# A nanobody against a ketosteroid isomerase-related protein

The surface this nanobody covers combines a tryptophan-bearing helix, neighbouring strands, two loops and the C-terminal tail. It belongs to a ketosteroid isomerase-related protein from Alphaproteobacteria.

Target sequence: MTIHEIARAFTAACAEGRDADAQAFWADDVVSVEAMSGPMARAEGREALLAKARWWHENHEIHGVTVEGPWPNGDQFAVKFWMDVTPKGAARMQMDEIGLYTVRDGRIVEERFFYVTE

Starting nanobody: QVQLVESGGGSVQPGGSLRLSCVVSGYISRVNSTGWFRQVPGKGLEWVSGIELEGGTTYYADSVKGRFTISQDNAKNTVYLQMNSLKPEDTAMYYCAAYGKRTGGYGLPLYWGKGTQVTVSS

This is the structural model for those sequences.
């Protein structure tokens, strides 16, 4: 698959809540990097990312998701997410973030997130 | 920036008590809520308790209800976690964390302390 085909399929899966289809693009050695510091700032390996995703779904009520993009460039593509969530132990909130995905050999090897940390 | 500094961790026997403190400093007007998370080796990060700084609404994970109490002292910009009836399964690194008025990625707290170790063993 080309970078454009991967970017479109991944973005569509995210927009439609097809988590397993989106996660199928992860390489075995995929890395996830957040903009903030802390114990969840970096996760390495497919199993760690799956555990992060499961933790997230267990700890949030999702009210809405909007996905914009993709914007391919070279071996990368960007996607913009907007989400309306209620985390456990906090008030309902809205969030915007940009995800930048690096593709190698038809698989996502890195996801990197960008947002205001104030 | 916002800084969070935990203290009060240590070693206790089962059934014992500890009180964790989290001092919030810097641009504290940006903090909406503060809470506690813990991490046990071999497990993912677990949410423990939270408090909304305006209004004082408190939240607890089922595993700690009735044993832990979260509270705040706004004059000292400090959030407390009173931990009673401690069990070996409460052994973990405890992190103070805070949500800002805007969220971080995936609704994660934007601000994290370095953690304080709690060890419960006989």
């Amino acid at each position: 698959m080309t970078i454009h085909e991967i970017a479109r399929a991944f973005t569509a899966a995210c927009a439609e809540g097809r988590d397993a289809d989106a996660q199928a693009f992860w390489a075995d050695d995929v890395v996830s990097v957040e903009a903030m510091s802390g114990p969840m700032a970096r996760a390495e390996g497919r199993e760690a990312l799956l555990a992060k995703a499961r933790w997230w779904h267990e700890n949030h009520e999702i009210h809405g998701v909007t996905v914009e993009g993709p914007w391919p460039n070279g071996d990368q593509f960007a996607v913009k997410f907007w989400m309306d969530v209620t985390p456990k132990g906090a008030a309902r909130m809205q969030m915007d973030e940009i995800g930048l995905y690096t593709v190698r050999d038809g698989r996502i090897v890195e996801e990197r997130f960008f947002y205001v940390t104030e | 920036q916002v800084q969070l500094v935990e203290s009060g961790g240590g070693s206790v026997q089962p059934g014992g008590s500890l009180r964790l403190s989290c001092v919030v400093s810097g641009y504290i007007s940006r903090v909406n809520s503060t809470g506690w998370f813990r991490q046990v080796p071999g497990k993912g990060l677990e949410w423990v308790s939270g408090i909304e700084l305006e209004g004082g609404t408190t939240y607890y994970a089922d595993s700690v209800k009735g044993r832990f109490t979260i509270s705040q002292d706004n004059a000292k910009n400090t959030v407390y976690l009173q931990m009673n009836s401690l069990k070996p399964e409460d052994t973990a690194m405890y992190y103070c964390a805070a949500y800002g008025k805007r969220t971080g990625g995936y609704g994660l707290p934007l601000y994290w302390g370095k953690g304080t170790q709690v060890t419960v063993s006989s």

All structures and effects on binding here are computed by a predictive model, not measured. Numbering is sequential along each chain and follows no antibody scheme. Target residues are labelled as such; all others are the binder's. Each variant is made from the running best, initially the starting nanobody, and compared with it. Changes carry forward only where stated.

## CDR3 and the edge of CDR2

Y106 lies against target W56 and F113, and the G107 backbone hydrogen-bonds to target H60. What happens with Y106->H and G107->H?

Result: Predicted affinity falls. H106 hydrogen-bonds to target E97, while H107 keeps the backbone bond and leans on target W56. Elsewhere, L45 leaves target P39 and T103 leaves target M93, suggesting that the histidines disturb how the binder sits.

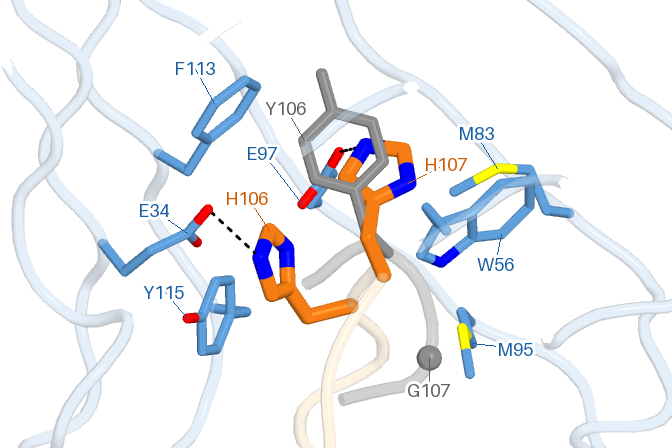
Y106->H and G107->H near target W56, E97 and F113, with old side chains gray, new ones orange and target residues blue. These views use one predicted model apiece and draw its polar contacts as dashes; the text goes by what most predictions agree on, which may be fewer bonds.

E52 grazes target A90 and A91, while L108 nestles among target E34, M36, M40 and W55. How do E52->D and L108->P fare?

Result: The pair is predicted to be severely damaging, and no reliable binding pose emerges. Proline may both restrict the loop and vacate a largely hydrophobic patch, though its effect is not isolated.

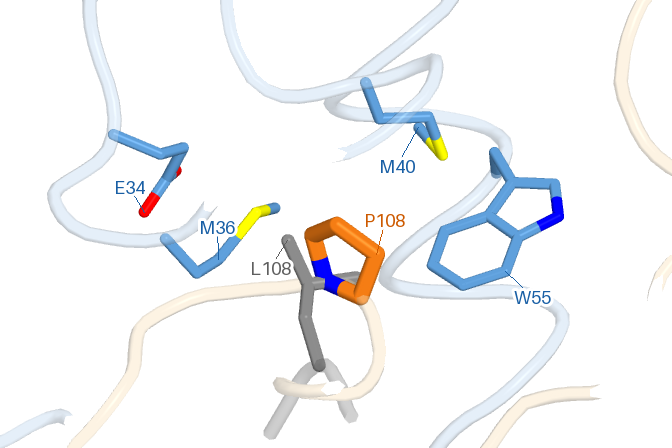
L108->P beside target E34, M36, M40 and W55.

Y99 rests on target P87, A90 and M93, and the G105 backbone bonds to target Y115. What follows from Y99->F and G105->Y?

Result: Predicted affinity falls sharply, and the binder's placement becomes uncertain. Either the missing hydroxyl at 99 or the bulk at 105 could be responsible.

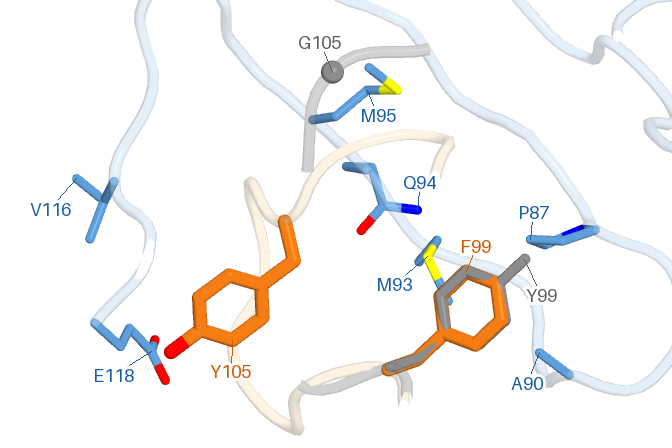
G105->Y and Y99->F, overlaid on the earlier pose, near target P87, M93 and V116.

Y59 covers target G89, and the Y106 ring meets target W56 and F113. What do Y59->K and Y106->D do?

Result: They are predicted to be tolerated, leaving the running best in place. K59 makes only faint contact, and D106 forms backbone bonds to target W56 and E97 despite lying near the like charges of target E34 and E97. Neither ring appears essential.

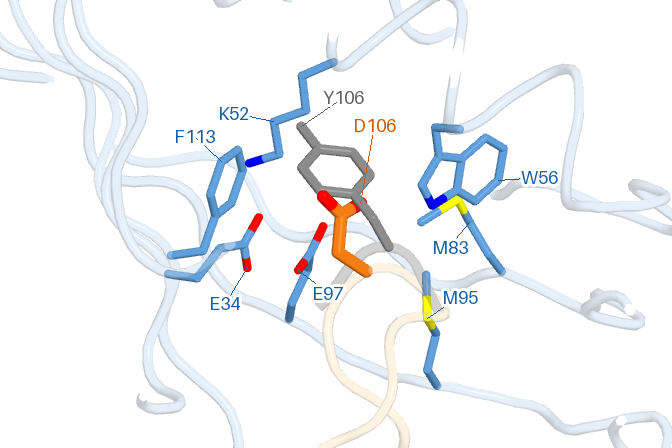
Y106->D near target E34, W56 and E97.

R102 and G104 brush the strand around target M95, L110 lies on target Y115 and T117, and Y111 skims the target's tail. What comes of R102->K, G104->Y, L110->R and Y111->K?

Result: This set is predicted to be very harmful. With no dependable pose, contacts cannot show which change matters.

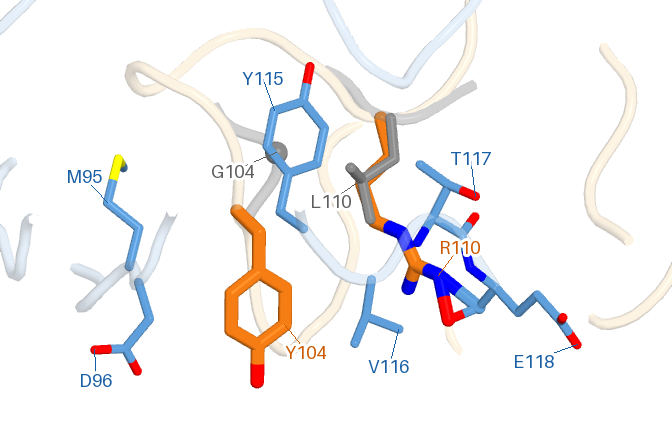
L110->R and G104->Y near target M95, Y115 and T117.

T103 touches target M93, and L108 occupies the patch around target M36, M40 and W55. How do the aromatic changes T103->Y and L108->F compare?

Result: Predicted affinity falls. F108 additionally reaches target K52 and W56, but Y103 leaves target M93, and R30 loses its bond to target E118. The larger rings may displace their neighbours.

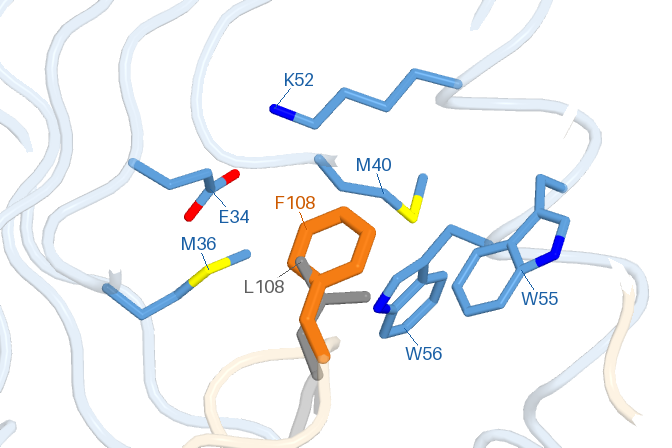
L108->F among target M36, M40, K52, W55 and W56.

Y99 sits against target P87, A90 and M93, while G104 lightly meets target M95 and Y115. What is the effect of Y99->Q and G104->N?

Result: A steep fall in predicted affinity follows, without a trustworthy pose. Glutamine may cover this nonpolar patch poorly, or position 104 may need glycine's flexibility.

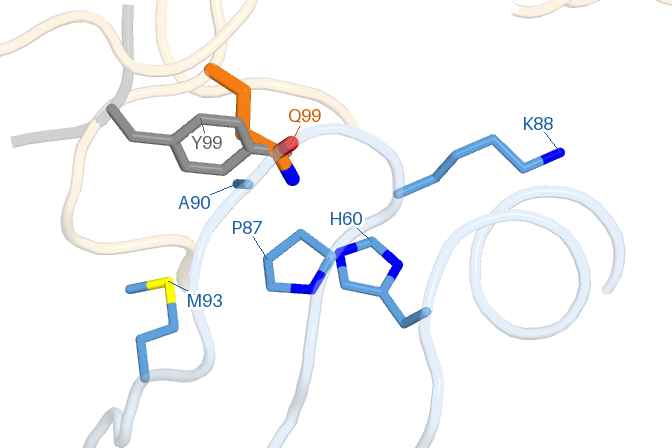
Y99->Q near target P87, A90 and M93.

## The target's alanine-bearing loop and the middle of CDR3

E52 only just reaches target A90 and A91, and Y106 contacts target W56 and F113. What happens with E52->V and Y106->G?

Result: The pair is predicted to be advantageous and joins the running best. V52 settles onto both alanines, S33 hydrogen-bonds to the backbone of target A91, and the G106 backbone bonds to target E97. Valine plausibly suits these methyl groups better than a carboxylate does, although glycine may share the credit.

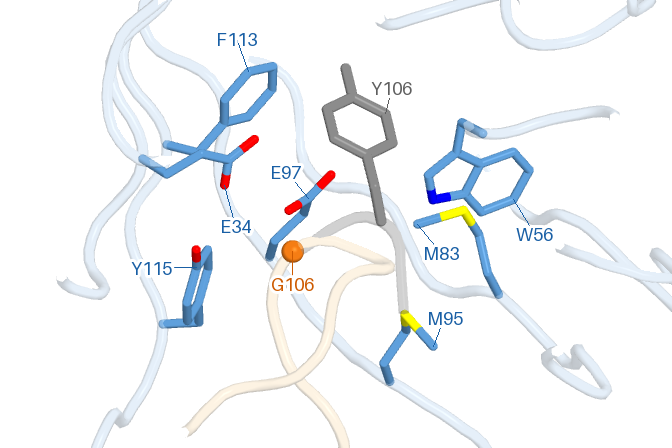
Y106->G near target W56, E97 and F113.

N32 grazes target A91 and M93, and G107 bonds through its backbone to target H60. How do N32->K and G107->L fare?

Result: Predicted affinity falls a long way. K32 finds no stable partner, and L107 meets target K52 and W56 but gives up the bond to target H60. A side chain at 107, whether this leucine or the earlier histidine, may crowd the target's helix.

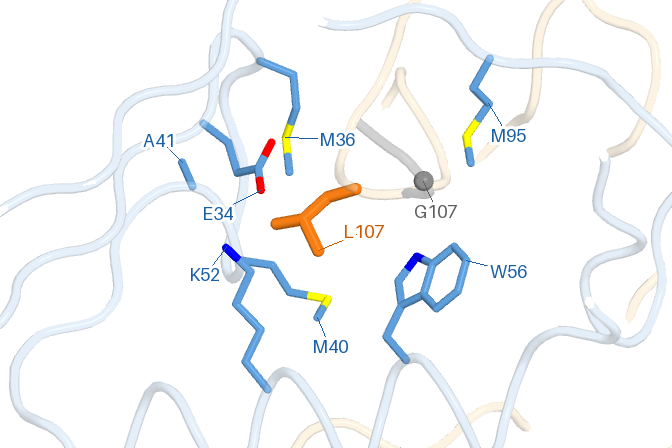
G107->L near target K52 and W56.

S33 touches target A90 and bonds to the backbone of target A91, while Y59 rests on target G89. What do S33->A and Y59->D bring?

Result: Predicted affinity rises, and both changes carry forward. A33 stays on target A90, N32 takes over the bond to target A91, and D59 makes little contact. F37 gains target M40, though L45 loses its bond to target W55. Removing the serine hydroxyl may let CDR1 sit better, but the two changes are not separated.

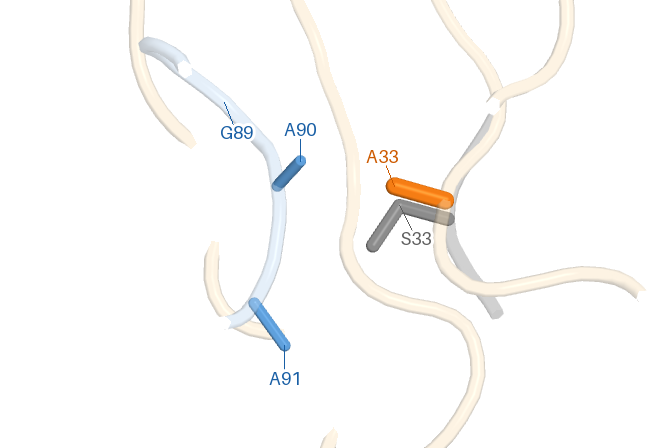
S33->A beside target G89, A90 and A91.

## The flanks of CDR3, CDR1 and the target's tail

T103 skims target Q94 and V116, and Y111 brushes target T117. What follows from T103->R and Y111->K?

Result: Together they are predicted to be harmful. R103 lies against target Q94 and G104 gains a backbone bond with target D96, but R30 loses its bond to target E118 and F37 leaves target M40. These losses may outweigh the gains.

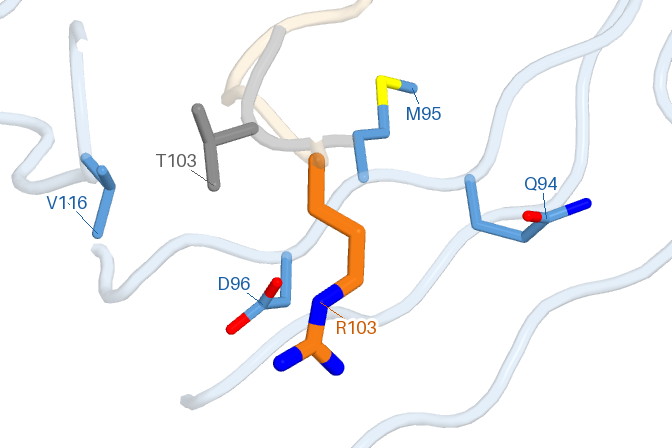
T103->R near target Q94, D96 and V116.

G100 has slight contact with target M93, and L110 rests on target Y115. What is the effect of G100->L and L110->A?

Result: Predicted affinity falls. Neither new side chain makes firm contact, so the added leucine apparently fails to replace the packing of the one removed.

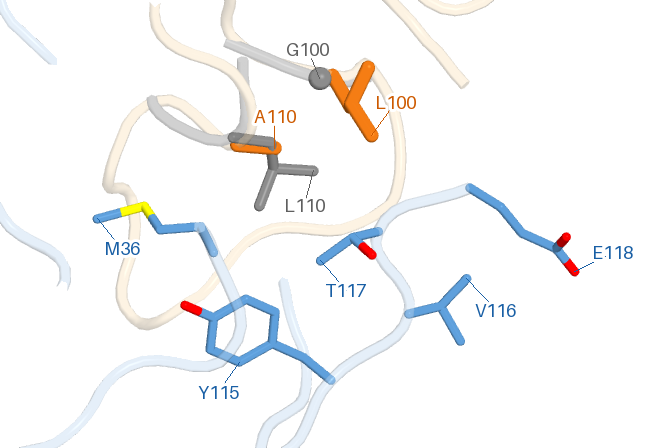
L110->A and G100->L near target M36, Y115 and T117.

N32 bonds to target A91, A33 touches target A90, R102 grazes target Q94, and L110 meets target Y115. How do N32->F, A33->T, R102->I and L110->I compare?

Result: The combination is predicted to be strongly damaging. The binder shifts, F32 lacks the asparagine's hydrogen bond, and V52 and Y99 each lose contact with a target alanine, although T33 bonds to target G89. Extra bulk in CDR1 may crowd this target loop.

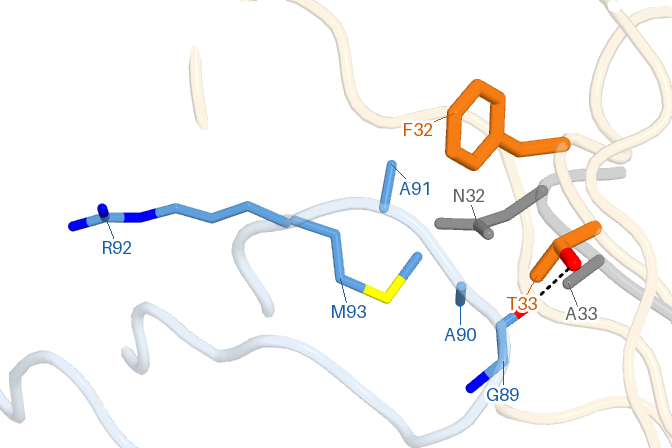
N32->F and A33->T beside target G89, A90 and A91.

R30 bonds to the backbone of target E118, A33 and D59 face target A90 and G89 respectively, and L110 contacts target Y115. What comes of R30->S, A33->S, D59->Y and L110->A?

Result: Predicted affinity falls sharply. S33 and Y59 recover their earlier contacts, N32 lets go of target A91, and S30 has no lasting partner. Undoing an earlier gain probably compounds the losses at the target's tail.

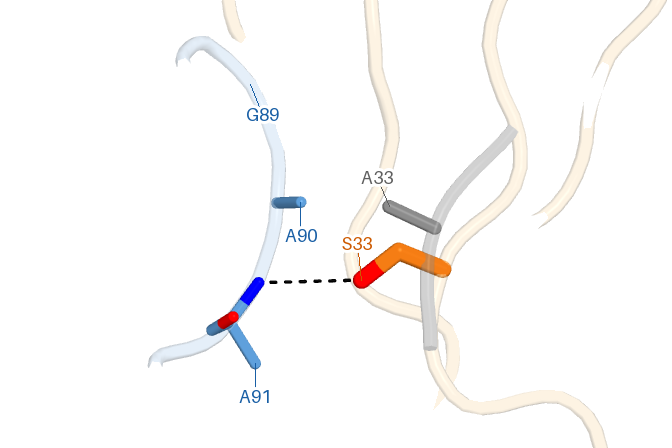
A33->S beside target G89, A90 and A91.

Y99 covers target P87, A90 and M93, G105 skims target E97 and Y115, G107 bonds to target H60, and L110 touches target Y115. What happens with Y99->M, G105->I, G107->Y and L110->K?

Result: They are predicted to be very harmful, and no pose is reliable. Replacing two glycines with bulky residues may distort CDR3, but no single cause can be assigned.

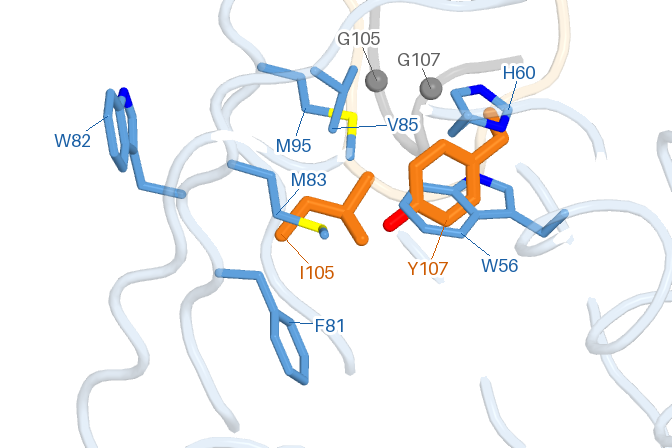
G107->Y and G105->I, overlaid on the earlier pose, near target W56, H60 and M95.

With R30 on target E118 and L110 on target Y115, what do R30->S and L110->A do by themselves?

Result: They are predicted to be damaging, though less so than when combined with A33->S and D59->Y. S30 disengages, and A110 trades target Y115 for target T117, which may loosen the hold on the target's tail. The milder loss supports the value of A33 and D59 as a pair.

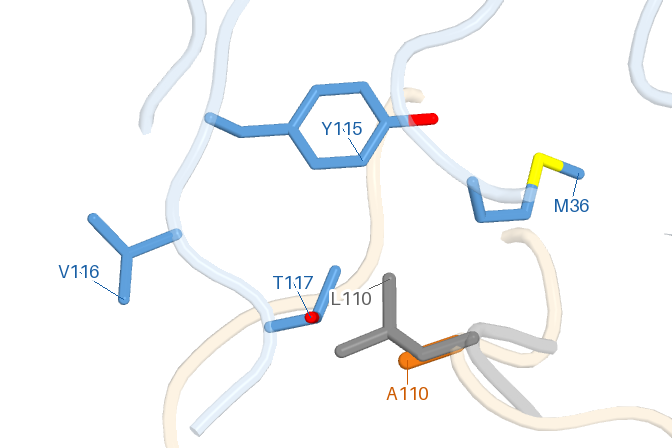
L110->A near target M36, Y115 and T117.

D59 and G104 lightly touch target G89 and M95 respectively. How do D59->N and G104->Y fare?

Result: Predicted affinity falls steeply. N59 remains peripheral, Y104 reaches target V116, and F37 leaves target M40. The contacts hardly explain so large a loss, but the earlier variants replacing G104 also fare badly.

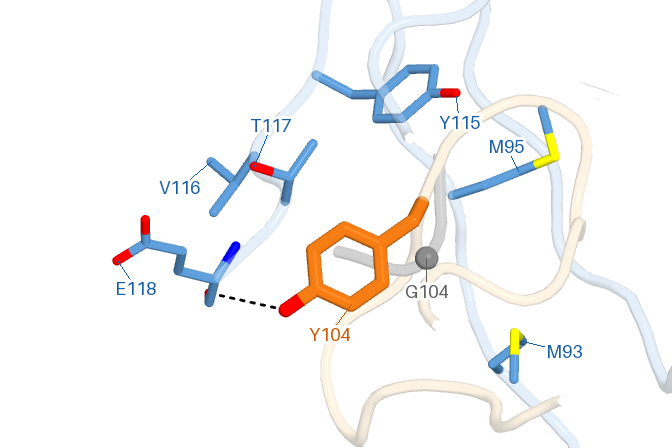
G104->Y near target M95, Y115 and V116.

R102 and T103 graze target Q94, L110 lies on target Y115, and Y111 brushes target T117. What do R102->D, T103->R, L110->A and Y111->K bring?

Result: The set is predicted to be helpful and becomes the running best. K111 rests on target T117 and forms a salt bridge with target E118, which loses its bond to R30. W112 gains target M36, and L45 bonds again to target W55. Since T103->R and Y111->K lower predicted affinity as a pair, D102, A110 or both make the difference, perhaps by balancing charge or freeing room.

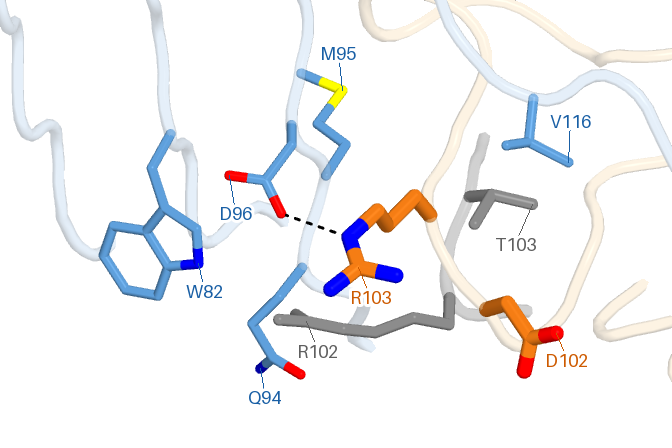
T103->R and R102->D near target Q94, M95 and V116.

## CDR3 against the target's helix

G107 bonds to target H60, and L108 sits among target E34, M36, M40 and W55. What follows from G107->M and L108->I?

Result: Predicted affinity falls greatly. I108 keeps the same partners, but M107 trades target H60 for target W56, to which G106 loses its backbone bond. This points to position 107 as the likelier cause.

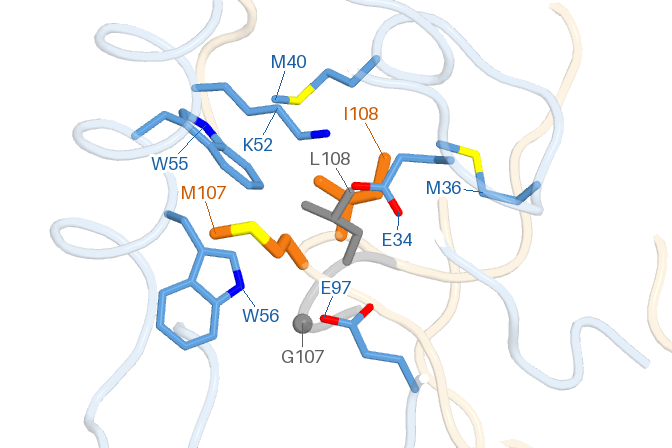
L108->I and G107->M near target M36, M40, W55 and W56.

## The whole interface

The overall best carries S33->A, E52->V, Y59->D, R102->D, T103->R, Y106->G, L110->A and Y111->K, and its predicted affinity is far above the start's.

Final sequence: QVQLVESGGGSVQPGGSLRLSCVVSGYISRVNATGWFRQVPGKGLEWVSGIVLEGGTTDYADSVKGRFTISQDNAKNTVYLQMNSLKPEDTAMYYCAAYGKDRGGGGLPAKWGKGTQVTVSS

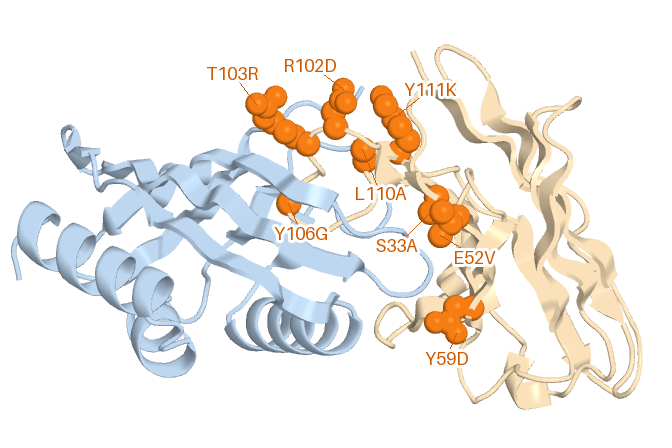
The final complex, with the target pale blue, the binder pale orange and side chains that differ from the start as orange spheres.

The predictions favor hydrophobic cover for target M36, P39, M40 and W55, supplied by L108 and framework residues F37, L45, Y95 and W112. Along the loop from target P87 to A91, they favor aromatic W47 and Y99, small nonpolar A33 and V52, and a hydrogen bond from N32. They favor glycines from 104 to 107, with backbone bonds to target W56 and H60, and a lysine at 111 for target E118 when accompanied by D102, R103 and A110.

They disfavor side chains at 104, 105 and 107, bulk at 32, and replacement of Y99 or L108, although each of these lessons comes from changes made in combination.